# Remodelling a nanobody against an AlpA family phage regulatory protein

The nanobody in this study covered a strongly basic surface of an AlpA family phage regulatory protein from Hyphomicrobiales. Lysines and arginines from helices and loops dominated the patch, with a leucine and a tryptophan among them. All structures were modelled, and every effect on binding was computed from those models rather than measured.

Target sequence: MLPFAPKVRCKLSNKLPETGFVRLKSIIGPTGPIPISKSSWWKGIREGRFPPPQKLGPRTSVWPVESIRDLIEKHTVK

Starting nanobody: QVQLVESGGGPVEAGGSLRLSCAASGRTEGDVATAWFRQAPGKEREFLSVLFWEGGSTSIADSVKGRFTMSRDPAKITVYLQMNGLKPEDTAVYYCAATYELDDDEIEEEDGYVDWGQGTQVTVSS

Predicted structure:
Amino acid sequence: MLPFAPKVRCKLSNKLPETGFVRLKSIIGPTGPIPISKSSWWKGIREGRFPPPQKLGPRTSVWPVESIRDLIEKHTVK
Amino acid sequence: QVQLVESGGGPVEAGGSLRLSCAASGRTEGDVATAWFRQAPGKEREFLSVLFWEGGSTSIADSVKGRFTMSRDPAKITVYLQMNGLKPEDTAVYYCAATYELDDDEIEEEDGYVDWGQGTQVTVSS
């Protein structure tokens, strides 16, 4: 059994860390896996569709990476 | 949804002054910065100034430095743009914009801002 080790730049270049927190540029495009605008992201948060951030500093919002993985999984299957 | 409302625009003679206001309905804690942009007919939106809510610091675009000043009333979560020495080239729709996260490379870019007002027209006659 040989594992296929894809050099897929589109999907693997947007991968999230295994654990911890991520900043917005790691979540949404062009540098993140969810291809939406900053405005659409914050609109989704206000509408309860996307997870809210935690603050690490006055200008710094972060999200637990697990929350982002759950969001992606929910939209990928259904 | 958060709404930003600009006011204070209108016709003004060259050399005159106007003070624009930007009020937010539903603004919540977490706002990082509020900025002013303008758009002249046929042009892209141009960054003018930003105010960072923590600390109250402001930055002004070189093109209007010395003529425009940004300030705030934190009790109302209102920002102002004082415009002096107005020129016909300042004729534009003026917008305020707000965001909840802002990297340094996004400060002057319209894509850095999430909530936008409808704009207020400033018309400077010669």

Residues are numbered sequentially along each chain, not by an antibody scheme. At the outset, the binder's acidic CDR3 loop made most of the contacts. Its Glu101, Asp103, Asp105, Glu106 and Asp115 formed salt bridges with the target's Arg23, Lys25, Lys38 and Arg46, while Tyr100 and Val114 lay against target Trp42. In CDR2, Phe52 and Glu54 rested on target Arg59 and Pro58, respectively. Each round made one or more replacements in the best design so far, called the parent sequence.

## Round 1: Val32→Ala, Asp103→Glu and Val114→Thr

The complex formed with these three replacements was predicted to be much tighter than the starting one, and the variant became the parent sequence.

Asp103 had paired with target Arg23 and Lys25. The longer Glu103 kept the Arg23 salt bridge, lay against target Leu24 and hydrogen-bonded to target Ser61, including its backbone. Ala32 in CDR1 gave up a marginal contact, and Thr114 only grazed target Ser39, where valine had packed against Lys38, Ser39 and Trp42.

The whole binder also shifted. Its Glu101 left target Arg23 for Trp42, and Asp104 engaged target Arg23 and Arg59. Binder Glu54 and Asp115 lost their contacts with Pro58 and Arg46. Glutamate's reach was a plausible contributor, but no single replacement could be credited.

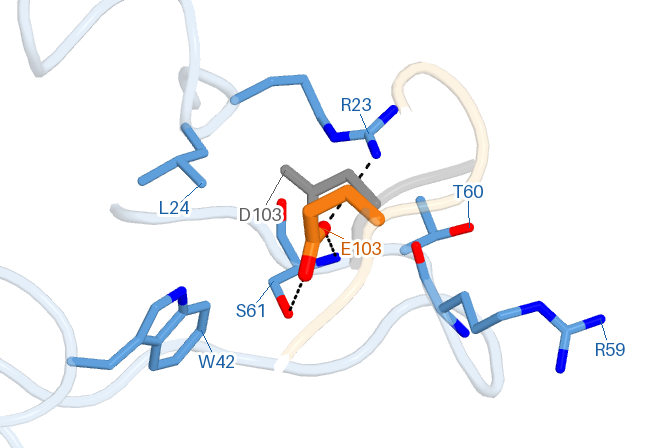
Asp103→Glu near target Arg23, Leu24 and Ser61, with the old binder laid onto the new pose, the old side chain gray, the new one orange and target residues blue. These views use one predicted model apiece and draw its polar contacts as dashes; some don't hold up in repeat predictions, and the text doesn't count them.

## Round 2: Asp104→Glu, Asp105→Glu and Glu106→Asp

In the models, this trio seemed highly unfavorable to binding.

In the parent, Asp104 and Asp105 both paired with target Arg23, and Glu106 with target Lys38. Asp104 also hydrogen-bonded to target Thr60 and, backbone to backbone, to Arg59. The variant could not be placed reliably on the target. Since every charge was conserved, side-chain length probably mattered in this stretch of CDR3.

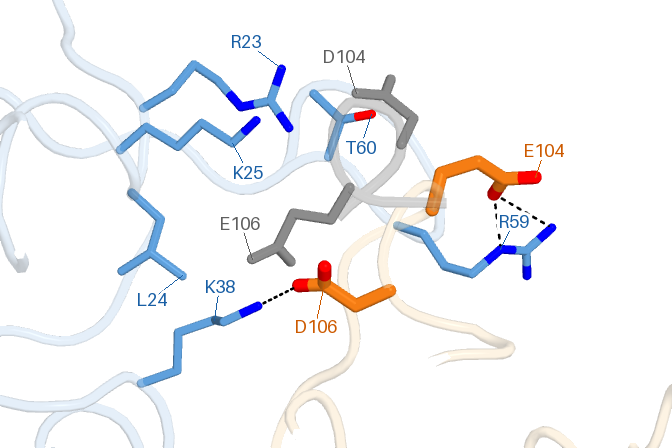
Asp104→Glu and Glu106→Asp, with target Arg23, Lys38, Arg59 and Thr60.

## Round 3: Leu102→Phe, Glu103→Asp and Glu106→Lys

For binding to the target, this combination was predicted to be severely detrimental.

No dependable binding arrangement emerged. Phe102 added bulk where leucine had brushed target Lys38 and Arg59, Asp103 shortened the reach toward target Ser61, and Lys106 put a positive charge where glutamate had paired with target Lys38. Any of these could have been responsible.

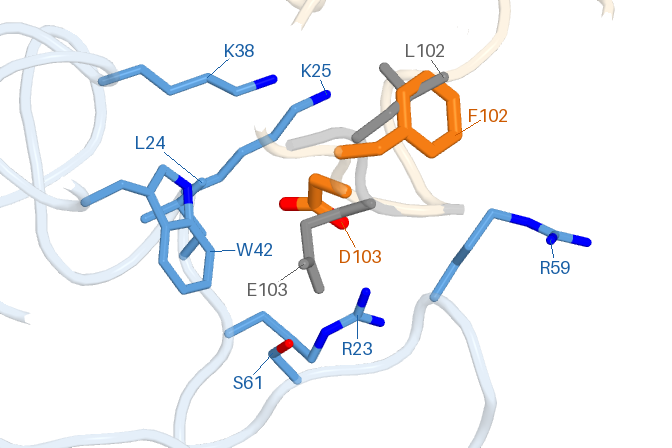
Glu103→Asp and Leu102→Phe laid onto the parent's pose, with target Arg23, Lys38, Arg59 and Ser61.

## Round 4: Leu102→Gln and Gly112→Gln

The double change was computed to hurt binding badly.

Gly112 in CDR3 had hydrogen-bonded through its backbone to target Lys38. Glutamine there added a side chain and restricted the backbone, while at position 102 it replaced a nonpolar group with a polar one. The model found no convincing fit, and the two effects could not be separated.

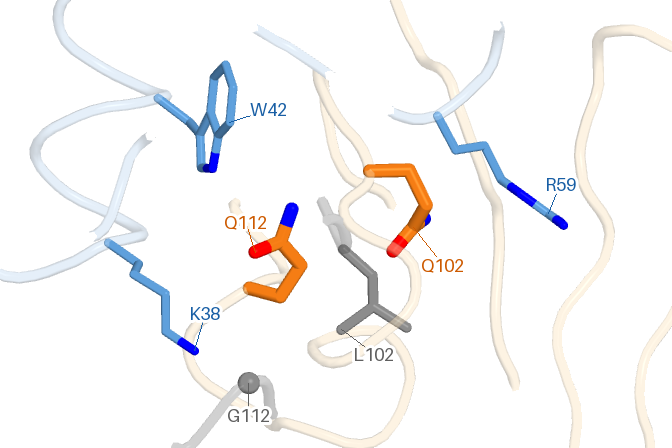
Leu102→Gln and Gly112→Gln, with target Lys38, Trp42 and Arg59.

## Round 5: Phe52→Arg and Ile107→Val

As a result of these replacements, predicted affinity fell sharply.

Phe52 had rested on target Arg59, a favorable partner for an aromatic ring, whereas Ile107 in CDR3 had no lasting target contact. The variant's position on the target was uncertain. Repulsion between the new Arg52 and target Arg59 was a reasonable, though unproven, explanation.

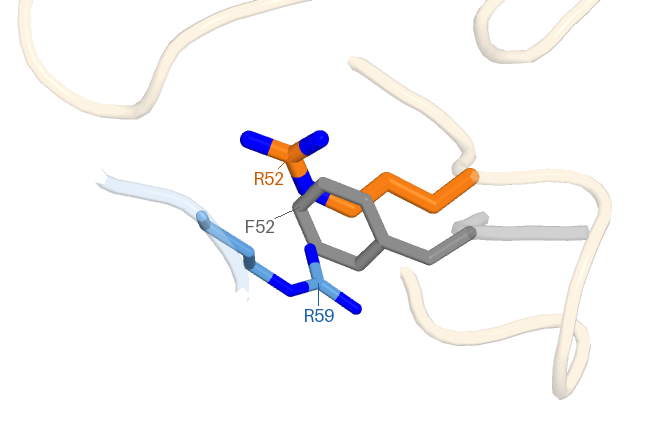
Phe52→Arg beside target Arg59.

## Round 6: Leu102→Phe

The complex bearing Leu102→Phe alone was predicted to be far looser than that of the parent sequence.

Leucine had made only glancing contact with target Lys38 and Arg59, yet phenylalanine left the binder without a reliable placement. The rigid ring may not have fitted there, or may have distorted CDR3. This replacement alone could have accounted for the result of round 3.

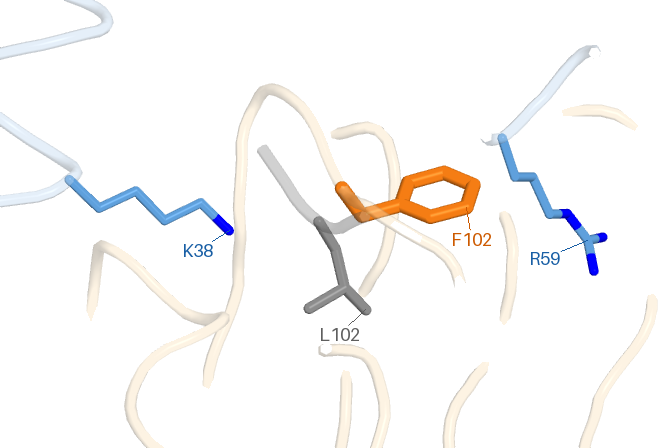
Leu102→Phe, with target Lys38 and Arg59.

## Round 7: Glu103→Asp and Asp105→Glu

Placed in the parent sequence, this pair appeared strongly unfavorable to modelled binding.

Glu103 had reached target Arg23, Leu24 and Ser61, while Asp105 had paired with Arg23 and lain against target Lys25. Exchanging the two acids preserved the loop's composition but yielded no trustworthy complex. As in round 2, where each carboxylate sat seemed to matter more than net charge.

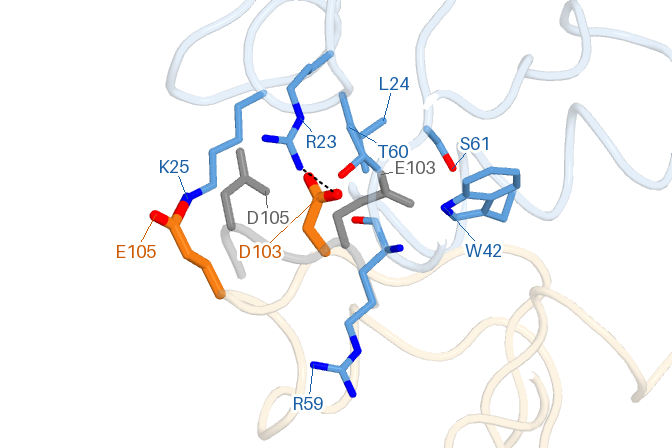
Glu103→Asp and Asp105→Glu, with target Arg23, Leu24, Lys25 and Ser61.

## Round 8: Asp104→Asn and Asp105→Glu

For binding, these two replacements were predicted to be detrimental.

Asn104 kept the backbone pairing with target Arg59 and hydrogen-bonded to target Pro58, Arg59 and Thr60, but the neutral amide lost the salt bridge to target Arg23. Glu105 still met Arg23 and Lys25, though its backbone bond to Lys25 disappeared. The added hydrogen bonds apparently did not repay these losses. Because this complex remained well defined, Glu105 alone probably did not explain the larger drops in rounds 2 and 7.

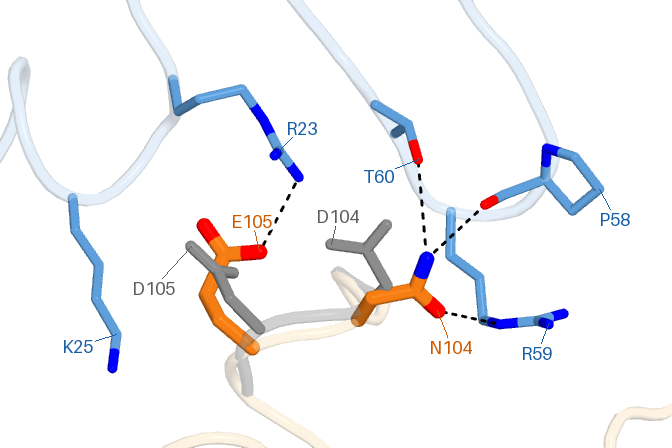
Asp104→Asn and Asp105→Glu, with target Arg23, Lys25, Pro58, Arg59 and Thr60.

## Round 9: Glu101→Val and Glu106→Thr

Together, these changes greatly hurt predicted binding.

Glu101 had lain against target Trp42 and bonded through its backbone to target Lys38, the salt-bridge partner of binder Glu106. Both new residues were short, branched and uncharged, and no credible complex formed in the model. Lost reach and weaker attraction to the basic surface may both have contributed.

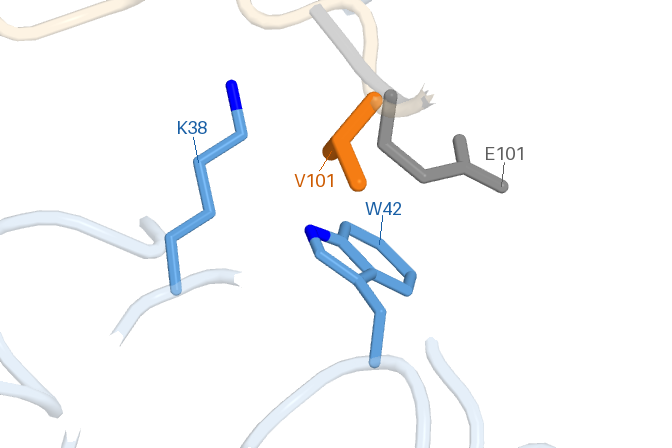
Glu101→Val laid onto the parent's pose, with target Lys38 and Trp42.

## Round 10: Phe52→Ile and Thr99→Gln

With these replacements, computed affinity decreased steeply.

Ile52 remained hydrophobic but offered no flat ring to target Arg59. Gln99 lengthened a CDR3 residue that had just grazed target Lys38. The binder's placement became uncertain, which was consistent with a need for an aromatic at position 52, although crowding at position 99 was also possible.

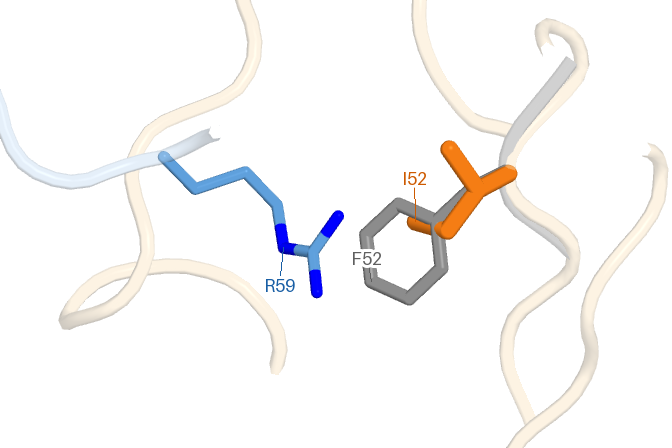
Phe52→Ile laid onto the parent's pose, with target Arg59.

## Round 11: Thr99→Val and Ile107→Val

The complex carrying both valines was predicted to be about as tight as that of the parent sequence, which was retained.

Val99, similar in shape to threonine, made the same faint contact with target Lys38. Val107, like isoleucine, had no persistent target partner. This tolerance pointed to Phe52→Arg as the likelier cause of the drop in round 5.

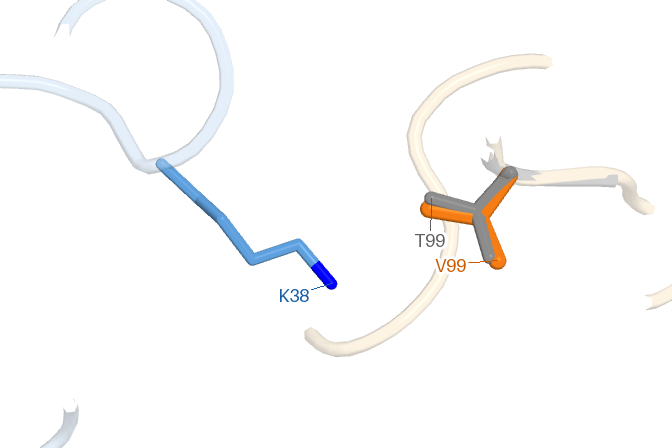
Thr99→Val near target Lys38, with the old binder laid onto the new pose.

## Round 12: Thr34→Asp, Glu103→Asp and Gly112→Ala

This set seemed, by prediction, very unfavorable to binding.

Thr34 in CDR1 had made no regular target contact. Asp103 again shortened the side chain that had reached target Ser61, and Ala112 added a methyl group where the backbone met target Lys38. The model could not settle on a binding position. The two CDR3 replacements were the more natural suspects, but neither was isolated.

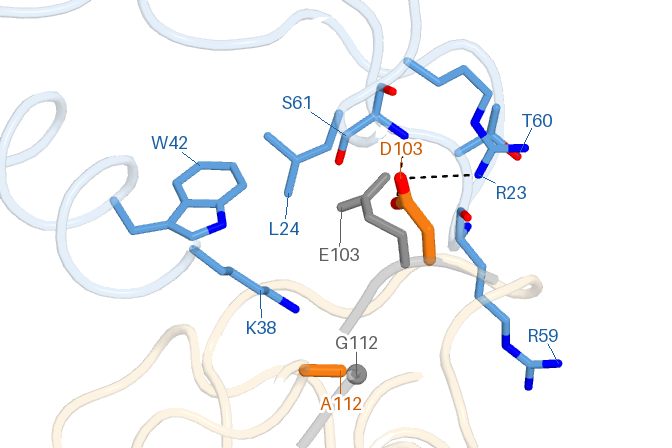
Glu103→Asp and Gly112→Ala, with target Arg23, Leu24, Lys38 and Ser61.

## Round 13: Phe52→Gln and Glu101→Leu

For binding to the target, the pair was computed to be highly detrimental.

Gln52 removed the ring that had met target Arg59, and Leu101 removed a negative charge near target Lys38 and Trp42. Leucine might have suited the tryptophan, but no reliable complex was found. Either loss could have been decisive.

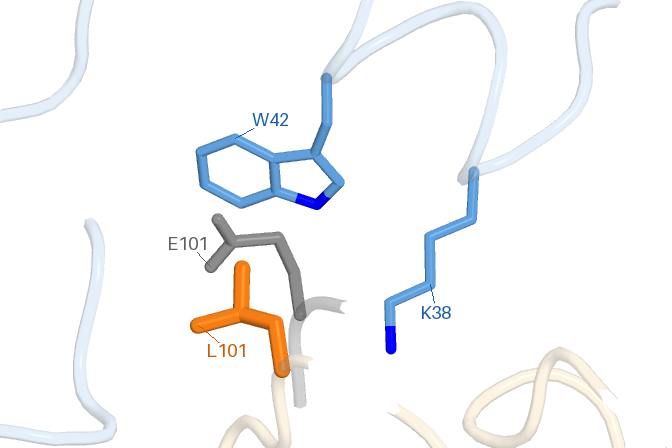
Glu101→Leu, with target Lys38 and Trp42.

## Round 14: Ile107→Ser

The Ile107→Ser change was predicted to hurt binding.

Neither residue held a consistent contact with the target, so the interface offered no direct explanation. Given that valine had been tolerated, a nonpolar side chain here may have helped support the shape of CDR3.

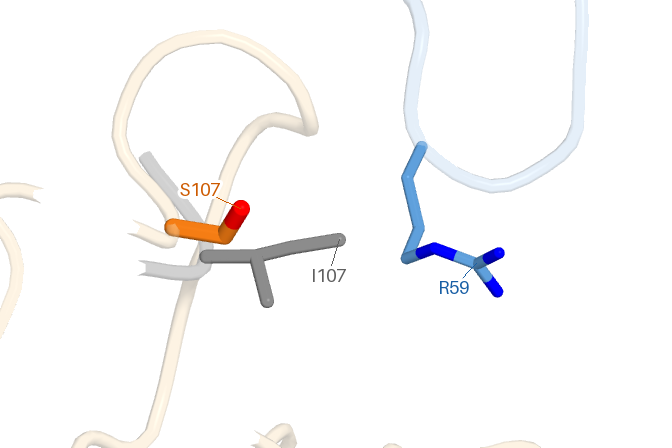
Ile107→Ser, with target Arg59.

## Round 15: Leu102→Ile

As a result of Leu102→Ile, predicted affinity increased, and the variant became the parent sequence.

Leucine had only skimmed target Lys38 and Arg59, whereas isoleucine packed against Arg59. Moving the branch closer to the backbone apparently improved the fit without adding volume. Read alongside phenylalanine in round 6, this suggested a position that favored a compact aliphatic side chain.

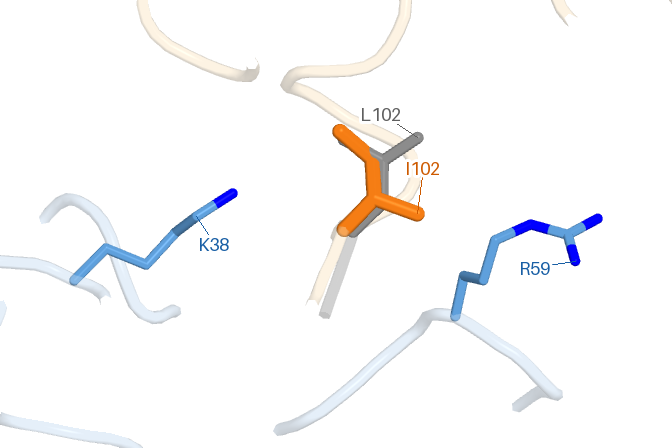
Leu102→Ile, with target Lys38 and Arg59.

## Round 16: Gly112→Trp

The complex bearing Gly112→Trp was expected to be much looser than that of the parent sequence.

Glycine's backbone had bonded to target Lys38, and with tryptophan no convincing arrangement remained. Variants containing glutamine or alanine here had fared similarly, though with other replacements present. The loop probably needed either glycine's flexibility or the close approach that its small size allowed.

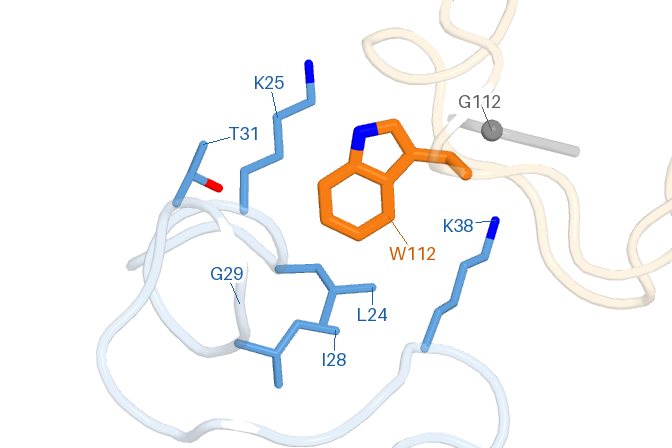
Gly112→Trp, with target Leu24, Lys25, Ile28 and Lys38.

## Round 17: Asp31→Arg and Thr34→Asp

In the parent sequence, this CDR1 pair seemed favorable to predicted binding, and it was carried forward.

Neither position had a stable target contact before or after, and binder Asp105 even lost its backbone hydrogen bond to target Lys25. The contacts therefore did not explain the gain, which may have arisen within the nanobody. The result also made Asp34 a less likely cause of the drop in round 12.

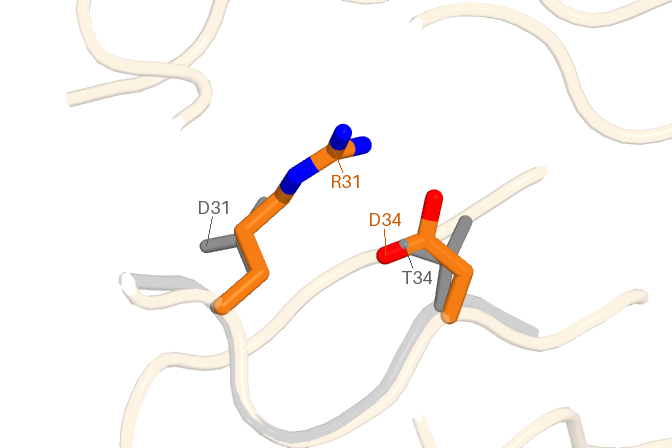
Asp31→Arg and Thr34→Asp, with no target residue near enough to be drawn.

## The resulting design

The best design overall came from round 17. It carried Asp31→Arg, Val32→Ala, Thr34→Asp, Leu102→Ile, Asp103→Glu and Val114→Thr, and was predicted to bind far better than the starting nanobody, although its interface was modelled with only moderate confidence.

Final nanobody: QVQLVESGGGPVEAGGSLRLSCAASGRTEGRAADAWFRQAPGKEREFLSVLFWEGGSTSIADSVKGRFTMSRDPAKITVYLQMNGLKPEDTAVYYCAATYEIEDDEIEEEDGYTDWGQGTQVTVSS

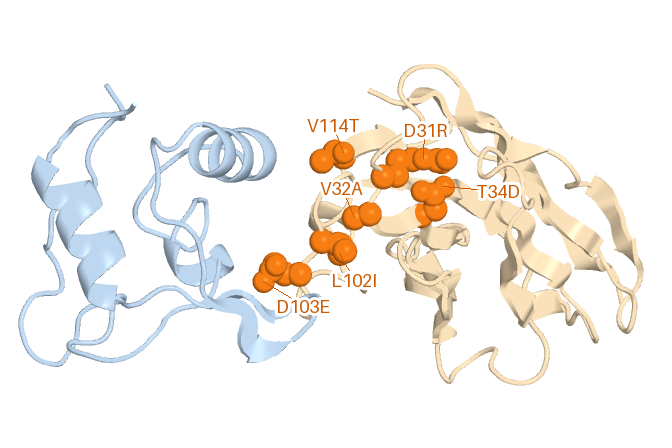
The whole final complex, with the target pale blue, the binder pale orange and side chains that differ from the start as orange spheres.

## What this target wants from a binder

The predictions favored an acidic CDR3 with precisely placed carboxylates. Binder Glu103, Asp104 and Asp105 gathered around target Arg23, with Glu103 also reaching Leu24, Trp42 and Ser61, and Asp104 bonding to Arg59 and Thr60. In the final model, binder Glu101 lay on target Trp42 and paired with Arg46, Glu106 paired with Lys38, and Glu109 with Lys25.

Around these charges, the models favored the aromatic Phe52 and compact Ile102 against target Arg59, and glycine at binder position 112 beside target Lys38. They accepted threonine or valine at position 99, where the final threonine hydrogen-bonded to Lys38, and isoleucine or valine at 107.

The clearest replacements to avoid, each tested alone, were phenylalanine at 102, tryptophan at 112 and serine at 107. Predictions from combined replacements also argued against removing the ring at 52, neutralizing or reversing the loop's charges, and treating aspartate and glutamate as interchangeable.